# Shaping a nanobody against a response regulator receiver protein

The target is a response regulator receiver protein from Caldicellulosiruptor, possibly a single domain of it: MDGVSCKKILIVEDSRLSAQITAEILGKYGYCAEIVTTGEDAIERLKSRNDIDLILTDIELEGKIDGIETTYLIQQFSDIPILSRIKQEDSIF

The starting binder is a 115-residue nanobody (VHH): EVQLVESGGGLVQAGESLRLSCAASGSLEFVIEVGWYRQPPGKQREGVAAIKIDGTIDYAESVKGRFAISKANAKNTVYLQMNSLRPEDTAVYYCKVDRLFGDYWGQGTQVTVSS

Predicted complex (target, then binder):
């Protein structure tokens, strides 16, 4: 990767191995990725810095809140687009 | 596994329009990019238009201003509106879906533009 800047994607996925594979593939498409493994950590990260361009989340997250609840809570304070694995199974995007 | 079925091709006169459809079915999790490619007679397959996961749309220079890619998420369908067609647009048009764990191609639909 030789870009000066890249769109940054926050991956919310409880499997770190799966998230790392996802990040590597997204890197081939020119994206930068950051990984958090719980919905709670995603919310904390989004509130700490305003540098995320897209959020990818899995609906089945471990922790106190699942991916549906995580999406709802993020939408209360952020306009960043959120794509979930379950919604993508029903559509192309 | 993903199945892609293109439709909407045919024979038209130069200057006319066609709308291609690509119906997708199967496991569509984490689609990174979806788009249209074409293979002109005797030439290698080339990219035409794509919608990326971040919403960015890219076009080949030769089709900018004439072609428009769009999608209907509720129908799992991607469209290519082709206006002001030229004989050099004659090709088999393919739909492609790039997923996290595999790329899929449709069988193709023939577009023939007579002068």
């Amino acid at each position: 990767m030789d870009g000066v800047s890249c769109k940054k994607i926050l991956i919310v996925e409880d499997s770190r191995l799966s998230a790392q594979i996802t990040a590597e593939i997204l890197g081939k498409y020119g994206y930068c990725a950051e990984i958090v493994t719980t919905g709670e950590d995603a919310i904390e990260r989004l509130k700490s810095r305003n540098d995320i361009d897209l959020i990818l989340t899995d609906i089945e997250l471990e922790g106190k809140i699942d991916g549906i609840e995580t999406t709802y809570l993020i939408q209360q304070f952020s306009d960043i687009p959120i794509l979930s694995r379950i919604k993508q199974e029903d559509s192309i995007f | 596994e993903v199945q892609l079925v293109e439709s909407g091709g045919g024979l038209v006169q130069a200057g006319e329009s066609l709308r291609l459809s690509c119906a997708a079915s199967g496991s569509l999790e984490f689609v990174i990019e979806v788009g249209w490619y074409r293979q002109p007679p005797g030439k290698q397959r080339e990219g035409v238009a794509a919608i990326k996961i971040d919403g960015t749309i890219d076009y080949a220079e030769s089709v900018k201003g004439r072609f428009a890619i769009s999608k209907a998420n509720a129908k799992n369908t991607v469209y290519l509106q082709m206006n002001s067609l030229r004989p050099e647009d004659t090709a088999v048009y393919y739909c492609k879906v790039d997923r996290l764990f595999g790329d899929y191609w449709g069988q193709g639909t023939q577009v023939t533009v007579s002068s």

The site combines a helical surface (target I21, T22, I25, L26 and Y29) with a hydrophobic patch on the strands (target L54, L56 and L83), bordered by target K7, Y31 and R85. The binder's CDR3 lies against the helix, CDR2 covers the patch, and CDR1 reaches both. Numbering is sequential along each chain and follows no antibody scheme.

All structures here are predicted, and every binding outcome is computed from them rather than measured. Each trial makes replacements in the best design so far, called the reference.

## CDR1 and the strand patch

Trial 1 makes L28H in CDR1, where the leucine only grazes target Q88 and S91. Predicted affinity goes sharply up, and the variant becomes the reference. H28 hydrogen-bonds to the backbone of target K87 and rests against K87 and E89. This polar stretch probably suits a ring that can both pack and hydrogen-bond.

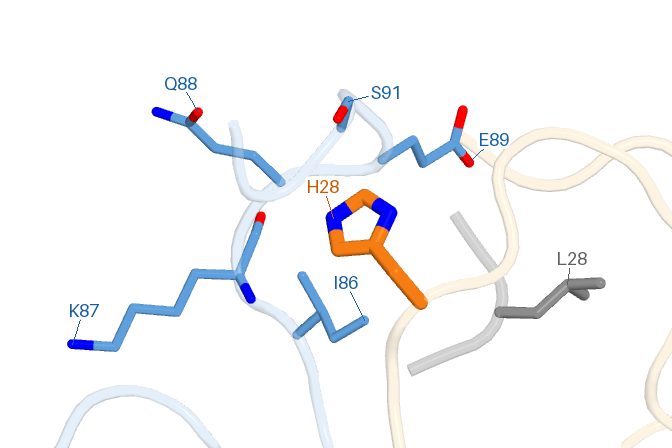
L28H beside target K87, Q88 and E89, with the old side chain gray, the new one orange and target residues blue. These views use one predicted model apiece and draw its polar contacts as dashes; some don't hold up in repeat predictions, and the text doesn't count them.

Trial 2 makes E29I+I53V. Binder E29 forms a salt bridge with target R85, while I53 in CDR2 sits among target Y31, L54, L56 and L83. The pair greatly weakens the predicted interaction. No reliable pose emerges, so the new contacts are unknown. Losing the charge or shortening the hydrophobic side chain could each be responsible.

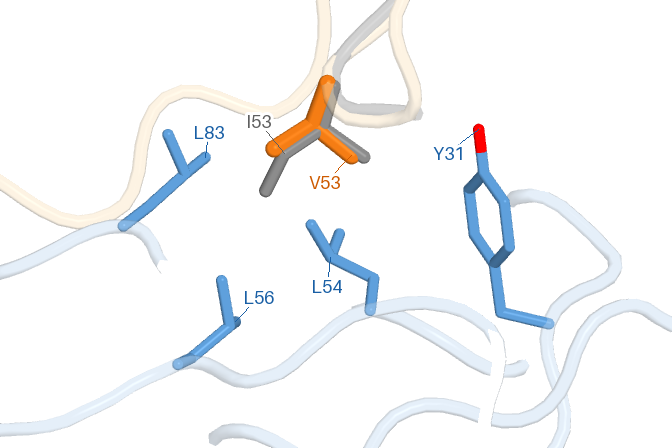
I53V, laid onto the earlier design's pose, with target Y31, L54, L56 and L83.

Trial 3, H28L+I32L, replaces the histidine bonded to target K87 and an isoleucine that leans on target Y29. In the model, the variant looks like a far worse binder than the reference. Its placement is uncertain. Undoing the first gain plausibly contributes, though the two replacements are not separated here.

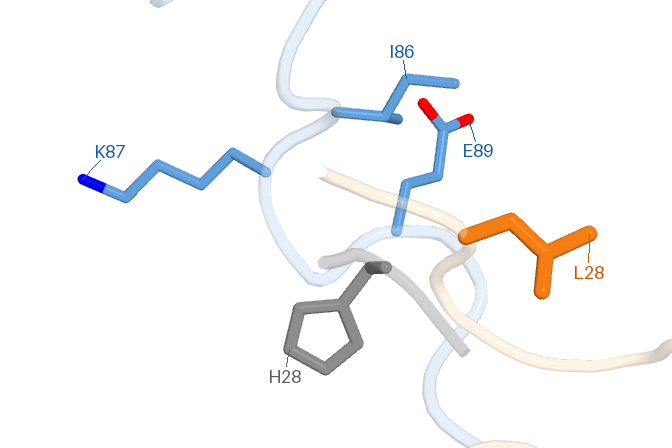
H28L with target I86, K87 and E89.

Trial 4 makes F30P, where the phenylalanine lies across target L56, L83, S84 and R85. The computed effect on binding is a reduction. Proline keeps only target L56 and R85, and binder I53 loses its own contact with L56. The large ring seems to fill space that proline cannot, and proline may also constrain the loop.

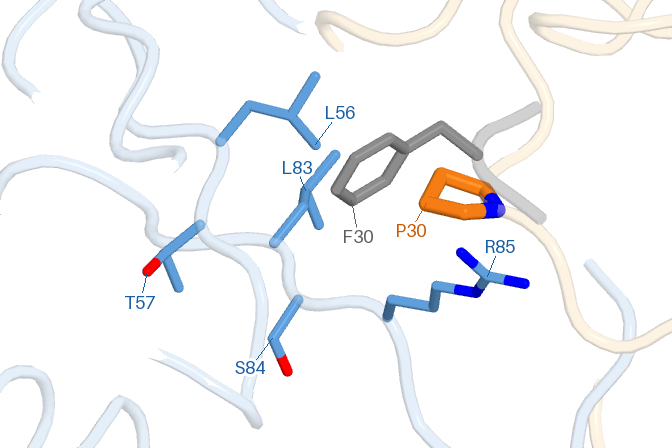
F30P with target L56, L83, S84 and R85.

Trial 5 is H28L+E29S+I53F. The outgoing residues engage the backbone of target K87, the charge of R85 and the strand patch, respectively. The variant is predicted to perform far worse than the reference. It cannot be placed with confidence. Two polar interactions are given up and the added ring may crowd the patch, but their shares are unknown.

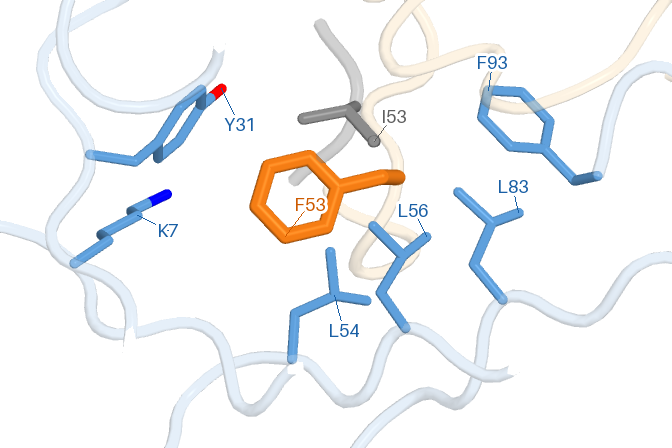
I53F with target Y31, L54, L56 and L83.

Trial 6, F30S+I53M, changes both binder residues that touch target L56 and L83. The model expects binding to fall steeply. M53 reaches the same target residues as isoleucine, but S30 trades the ring's packing for a hydrogen bond to the backbone of target S84. Binder E29 also loses its salt bridge. The hydrogen bond probably cannot repay the lost packing, although methionine may carry a cost too.

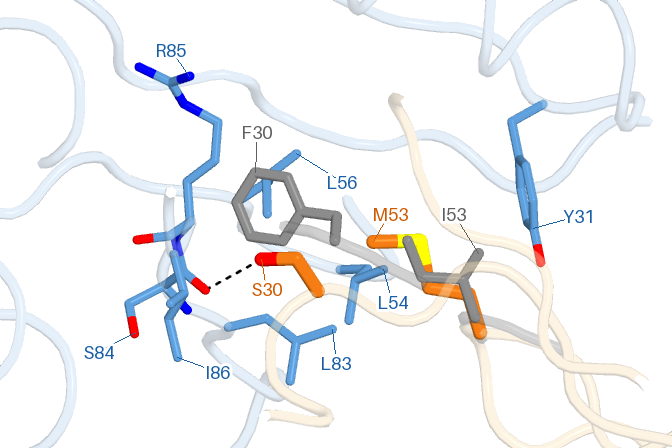
F30S and I53M with target Y31, L56, L83, S84 and R85.

## CDR3, the helix and neighboring contacts

Trial 7 is E33D+I53L+L100Y. Binder E33 brushes target Y29, I53 covers the strand patch, and L100 in CDR3 rests on target T22 and I25. Predicted affinity goes far down. Without a dependable pose, contacts cannot explain the result. Tyrosine may be too bulky at the helix, or leucine the wrong shape for the patch.

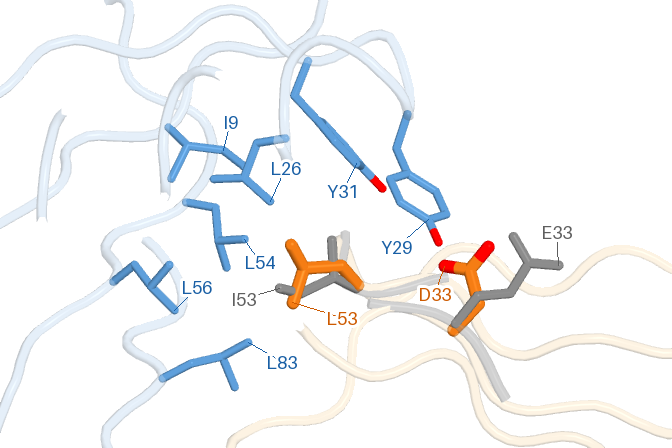
I53L and E33D with target Y29, Y31, L54, L56 and L83.

Trial 8 is E29D+R99E+F101Y. Binder E29 pairs with target R85, R99 has no lasting target contact, and F101 lies on target I21 and I25. This combination strengthens the predicted interaction, and all three replacements enter the reference.

D29 keeps the salt bridge, Y101 keeps the helix contacts, and E99 still has no steady partner. Elsewhere, binder H28 now hydrogen-bonds to the backbone of target S91 and touches I92, while binder I32 gains target L26. The benefit may come from these adjustments in CDR1, but no single replacement can be credited.

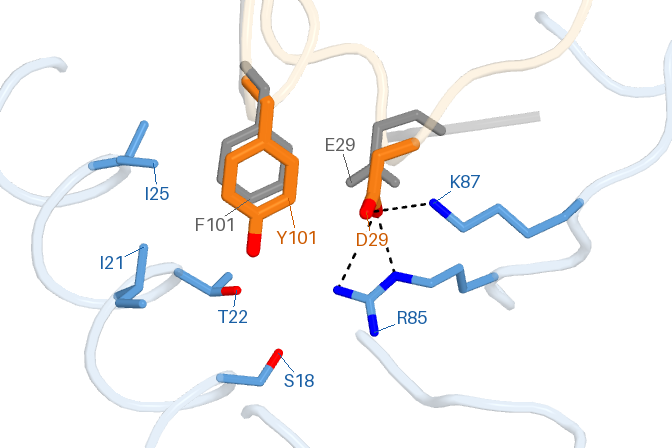
F101Y and E29D with target I21, I25 and R85.

Trial 9 makes D54E+D98N. Binder D54 contacts target K7 and Y31, forming a salt bridge with the lysine, and binder D98 packs against and hydrogen-bonds to target Y29. The modelled variant looks like neither a better nor a worse binder, so the reference stays. E54 exchanges the salt bridge for a hydrogen bond to target Y31, and N98 hardly reaches target Y29. The new bond may offset the losses, or these polar contacts may each contribute little.

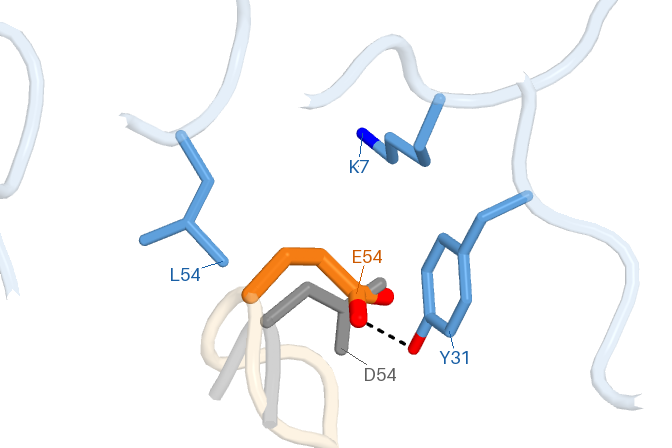
D54E with target K7, Y31 and L54.

Trial 10 is I32L+I53A+Y101F. Binder I32 touches target L26 and Y29, I53 the strand patch, and Y101 target I21 and I25. The computed effect on binding is a large reduction. No trustworthy pose results. Alanine would probably leave much of the patch uncovered, though the other replacements may add to the loss.

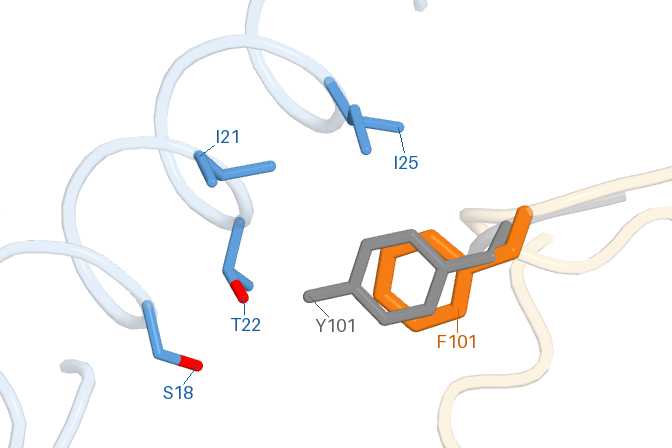
Y101F, laid onto the earlier design's pose, with target S18, I21, T22 and I25.

Trial 11, H28L+I53G+Y101F, replaces the histidine now against target S91 and I92, the isoleucine on the patch and the tyrosine on the helix. In the prediction, it performs far worse than the reference. Again the pose is unresolved. Glycine offers the patch no side chain and leucine cannot make histidine's hydrogen bond, so both are plausible causes.

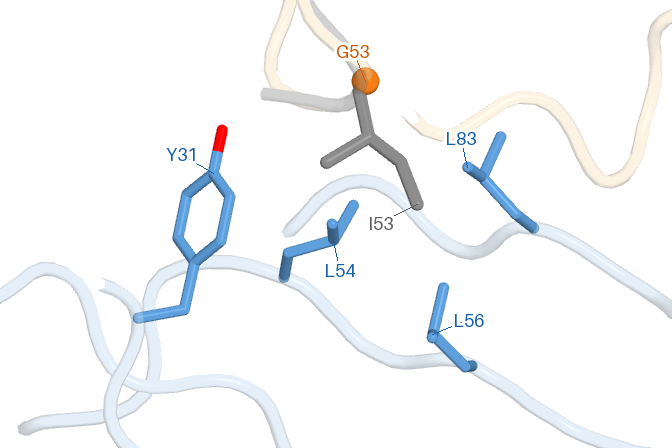
I53G, laid onto the earlier design's pose, with target Y31, L54, L56 and L83.

Trial 12 makes V97M+L100I in CDR3. Binder V97 touches target F93, and L100 touches target T22 and I25. The model expects binding to rise, and both replacements are carried forward.

I100 keeps the helix contacts, while M97 has no consistent contact with the target. The pose shifts: binder H28 gains target Q88 but loses its bond to S91, and framework residue A24 leaves target I92 and F93. These contacts do not readily explain the gain. Either replacement might seat CDR3 more favorably.

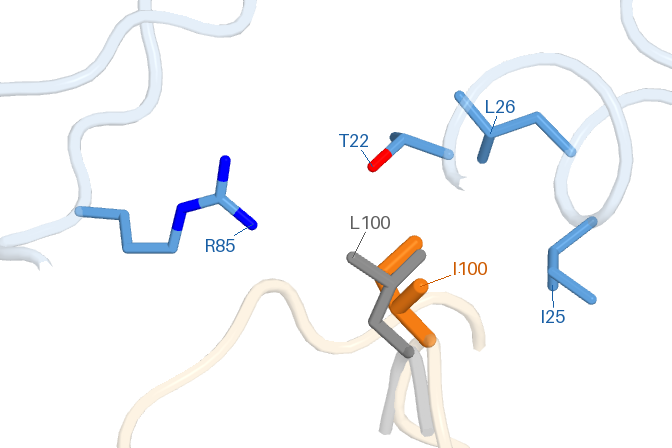
L100I with target T22, I25, L26 and R85.

## CDR2 and the target's tyrosines

Trial 13 is I53L+D54Y. Binder I53 sits on the strand patch and target Y31, while D54 meets target Y31 and pairs with K7. Predicted affinity goes sharply down. L53 retains target Y31 and L54 but loses L56 and L83. Y54 spreads over target K7, I9, Y31, D53 and L54, and binder E33 gains target Y29. The wider contact apparently fails to make up for the partly vacated patch and the missing salt bridge.

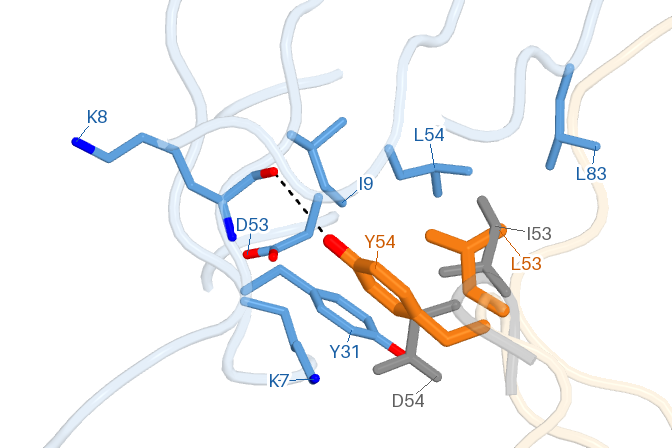
D54Y and I53L with target K7, I9, Y31, D53, L54 and L83.

Trial 14 makes K52V in CDR2, where the lysine only skims target Y31. This replacement weakens the modelled interaction. Valine touches Y31 just as lightly, but the pose moves, and binder H28, I32 and D98 lose their packing against target Q88, L26 and Y29, respectively. K52 may therefore matter indirectly, by supporting the arrangement of the loops.

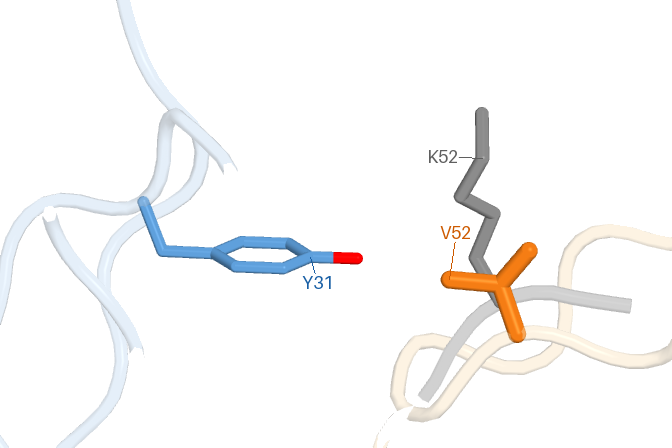
K52V beside target Y31.

Trial 15 makes I32L alone, at the CDR1 contact with target L26 and Y29. The variant looks like a worse binder than the reference in the prediction. Leucine keeps both partners, yet binder H28 and D98 lose their packing against target Q88 and Y29. Isoleucine branches closer to the backbone, which may help position the surrounding loops. This replacement may also have contributed in trials 3 and 10.

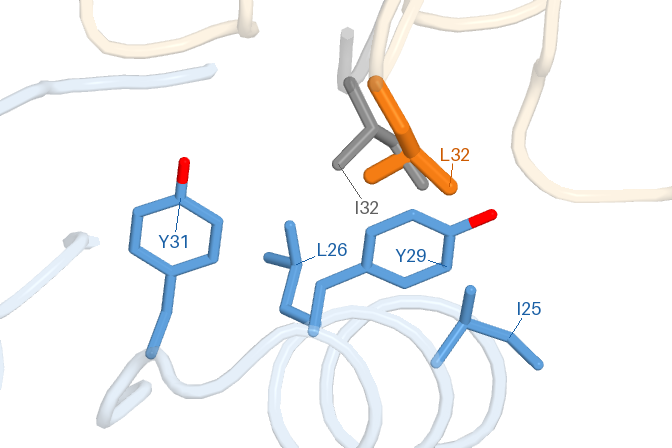
I32L with target I25, L26, Y29 and Y31.

Trial 16 is D54G+I100L+Y101F. Binder D54 engages target K7 and Y31, I100 rests on target T22 and I25, and Y101 now on target I21. The predicted effect on binding is a large reduction. G54 only grazes target L54 and L83, while L100 and F101 both stay on the helix. The pose shifts, separating binder H28 from target Q88 and binder I32 from target L26. Losing the aspartate is a likely cause, but the trial also reverses parts of two earlier gains.

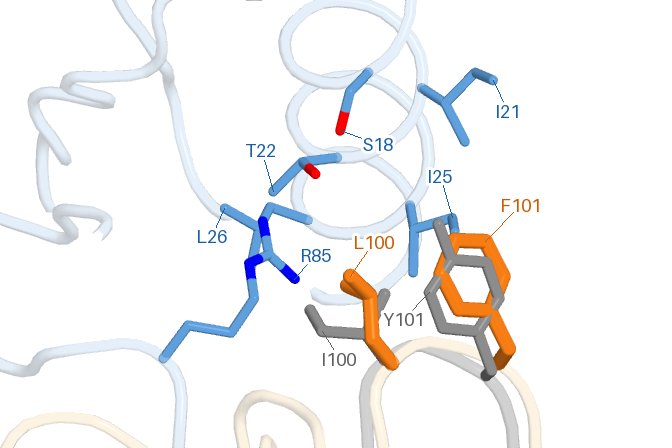
I100L and Y101F with target I21, T22, I25 and L26.

## What the target wants

The best design overall comes from trial 12 and carries L28H+E29D+V97M+R99E+L100I+F101Y. Its interface is modelled with confidence, and it is predicted to bind far better than the start.

Its sequence is: EVQLVESGGGLVQAGESLRLSCAASGSHDFVIEVGWYRQPPGKQREGVAAIKIDGTIDYAESVKGRFAISKANAKNTVYLQMNSLRPEDTAVYYCKMDEIYGDYWGQGTQVTVSS

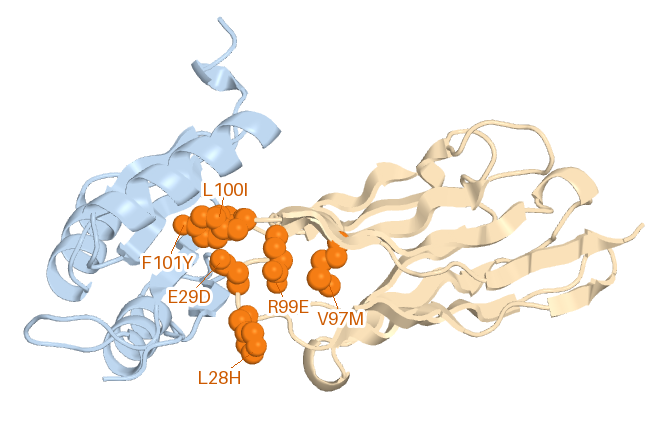
The whole final complex, with the target pale blue, the binder pale orange and side chains that differ from the start as orange spheres.

The predictions favor well-fitted hydrophobic cover for the target's strand patch, supplied by binder F30 and I53. Both variants lacking the ring lose ground. Every variant lacking I53 fares far worse, although each also carries other replacements. Along the helix, the favored design puts I32 against target L26 and Y29, a branched aliphatic residue at 100 against target T22 and I25, and an aromatic residue at 101 against target I21.

Around this core, the predictions favor polar side chains. Histidine at binder position 28 is the only gain traced to a single replacement. Acidic residues at binder positions 29 and 54 answer target R85 and K7. In the final model, binder T56 also hydrogen-bonds to target K7, and binder D98 to target Y29, though the D98 bond seems dispensable in at least one combination.

The predictions argue against shrinking the hydrophobic side chains on the patch or removing the charges at 29 and 54. They also warn against treating leucine as interchangeable with isoleucine, or assuming that a residue with little target contact, such as binder K52, is free to change.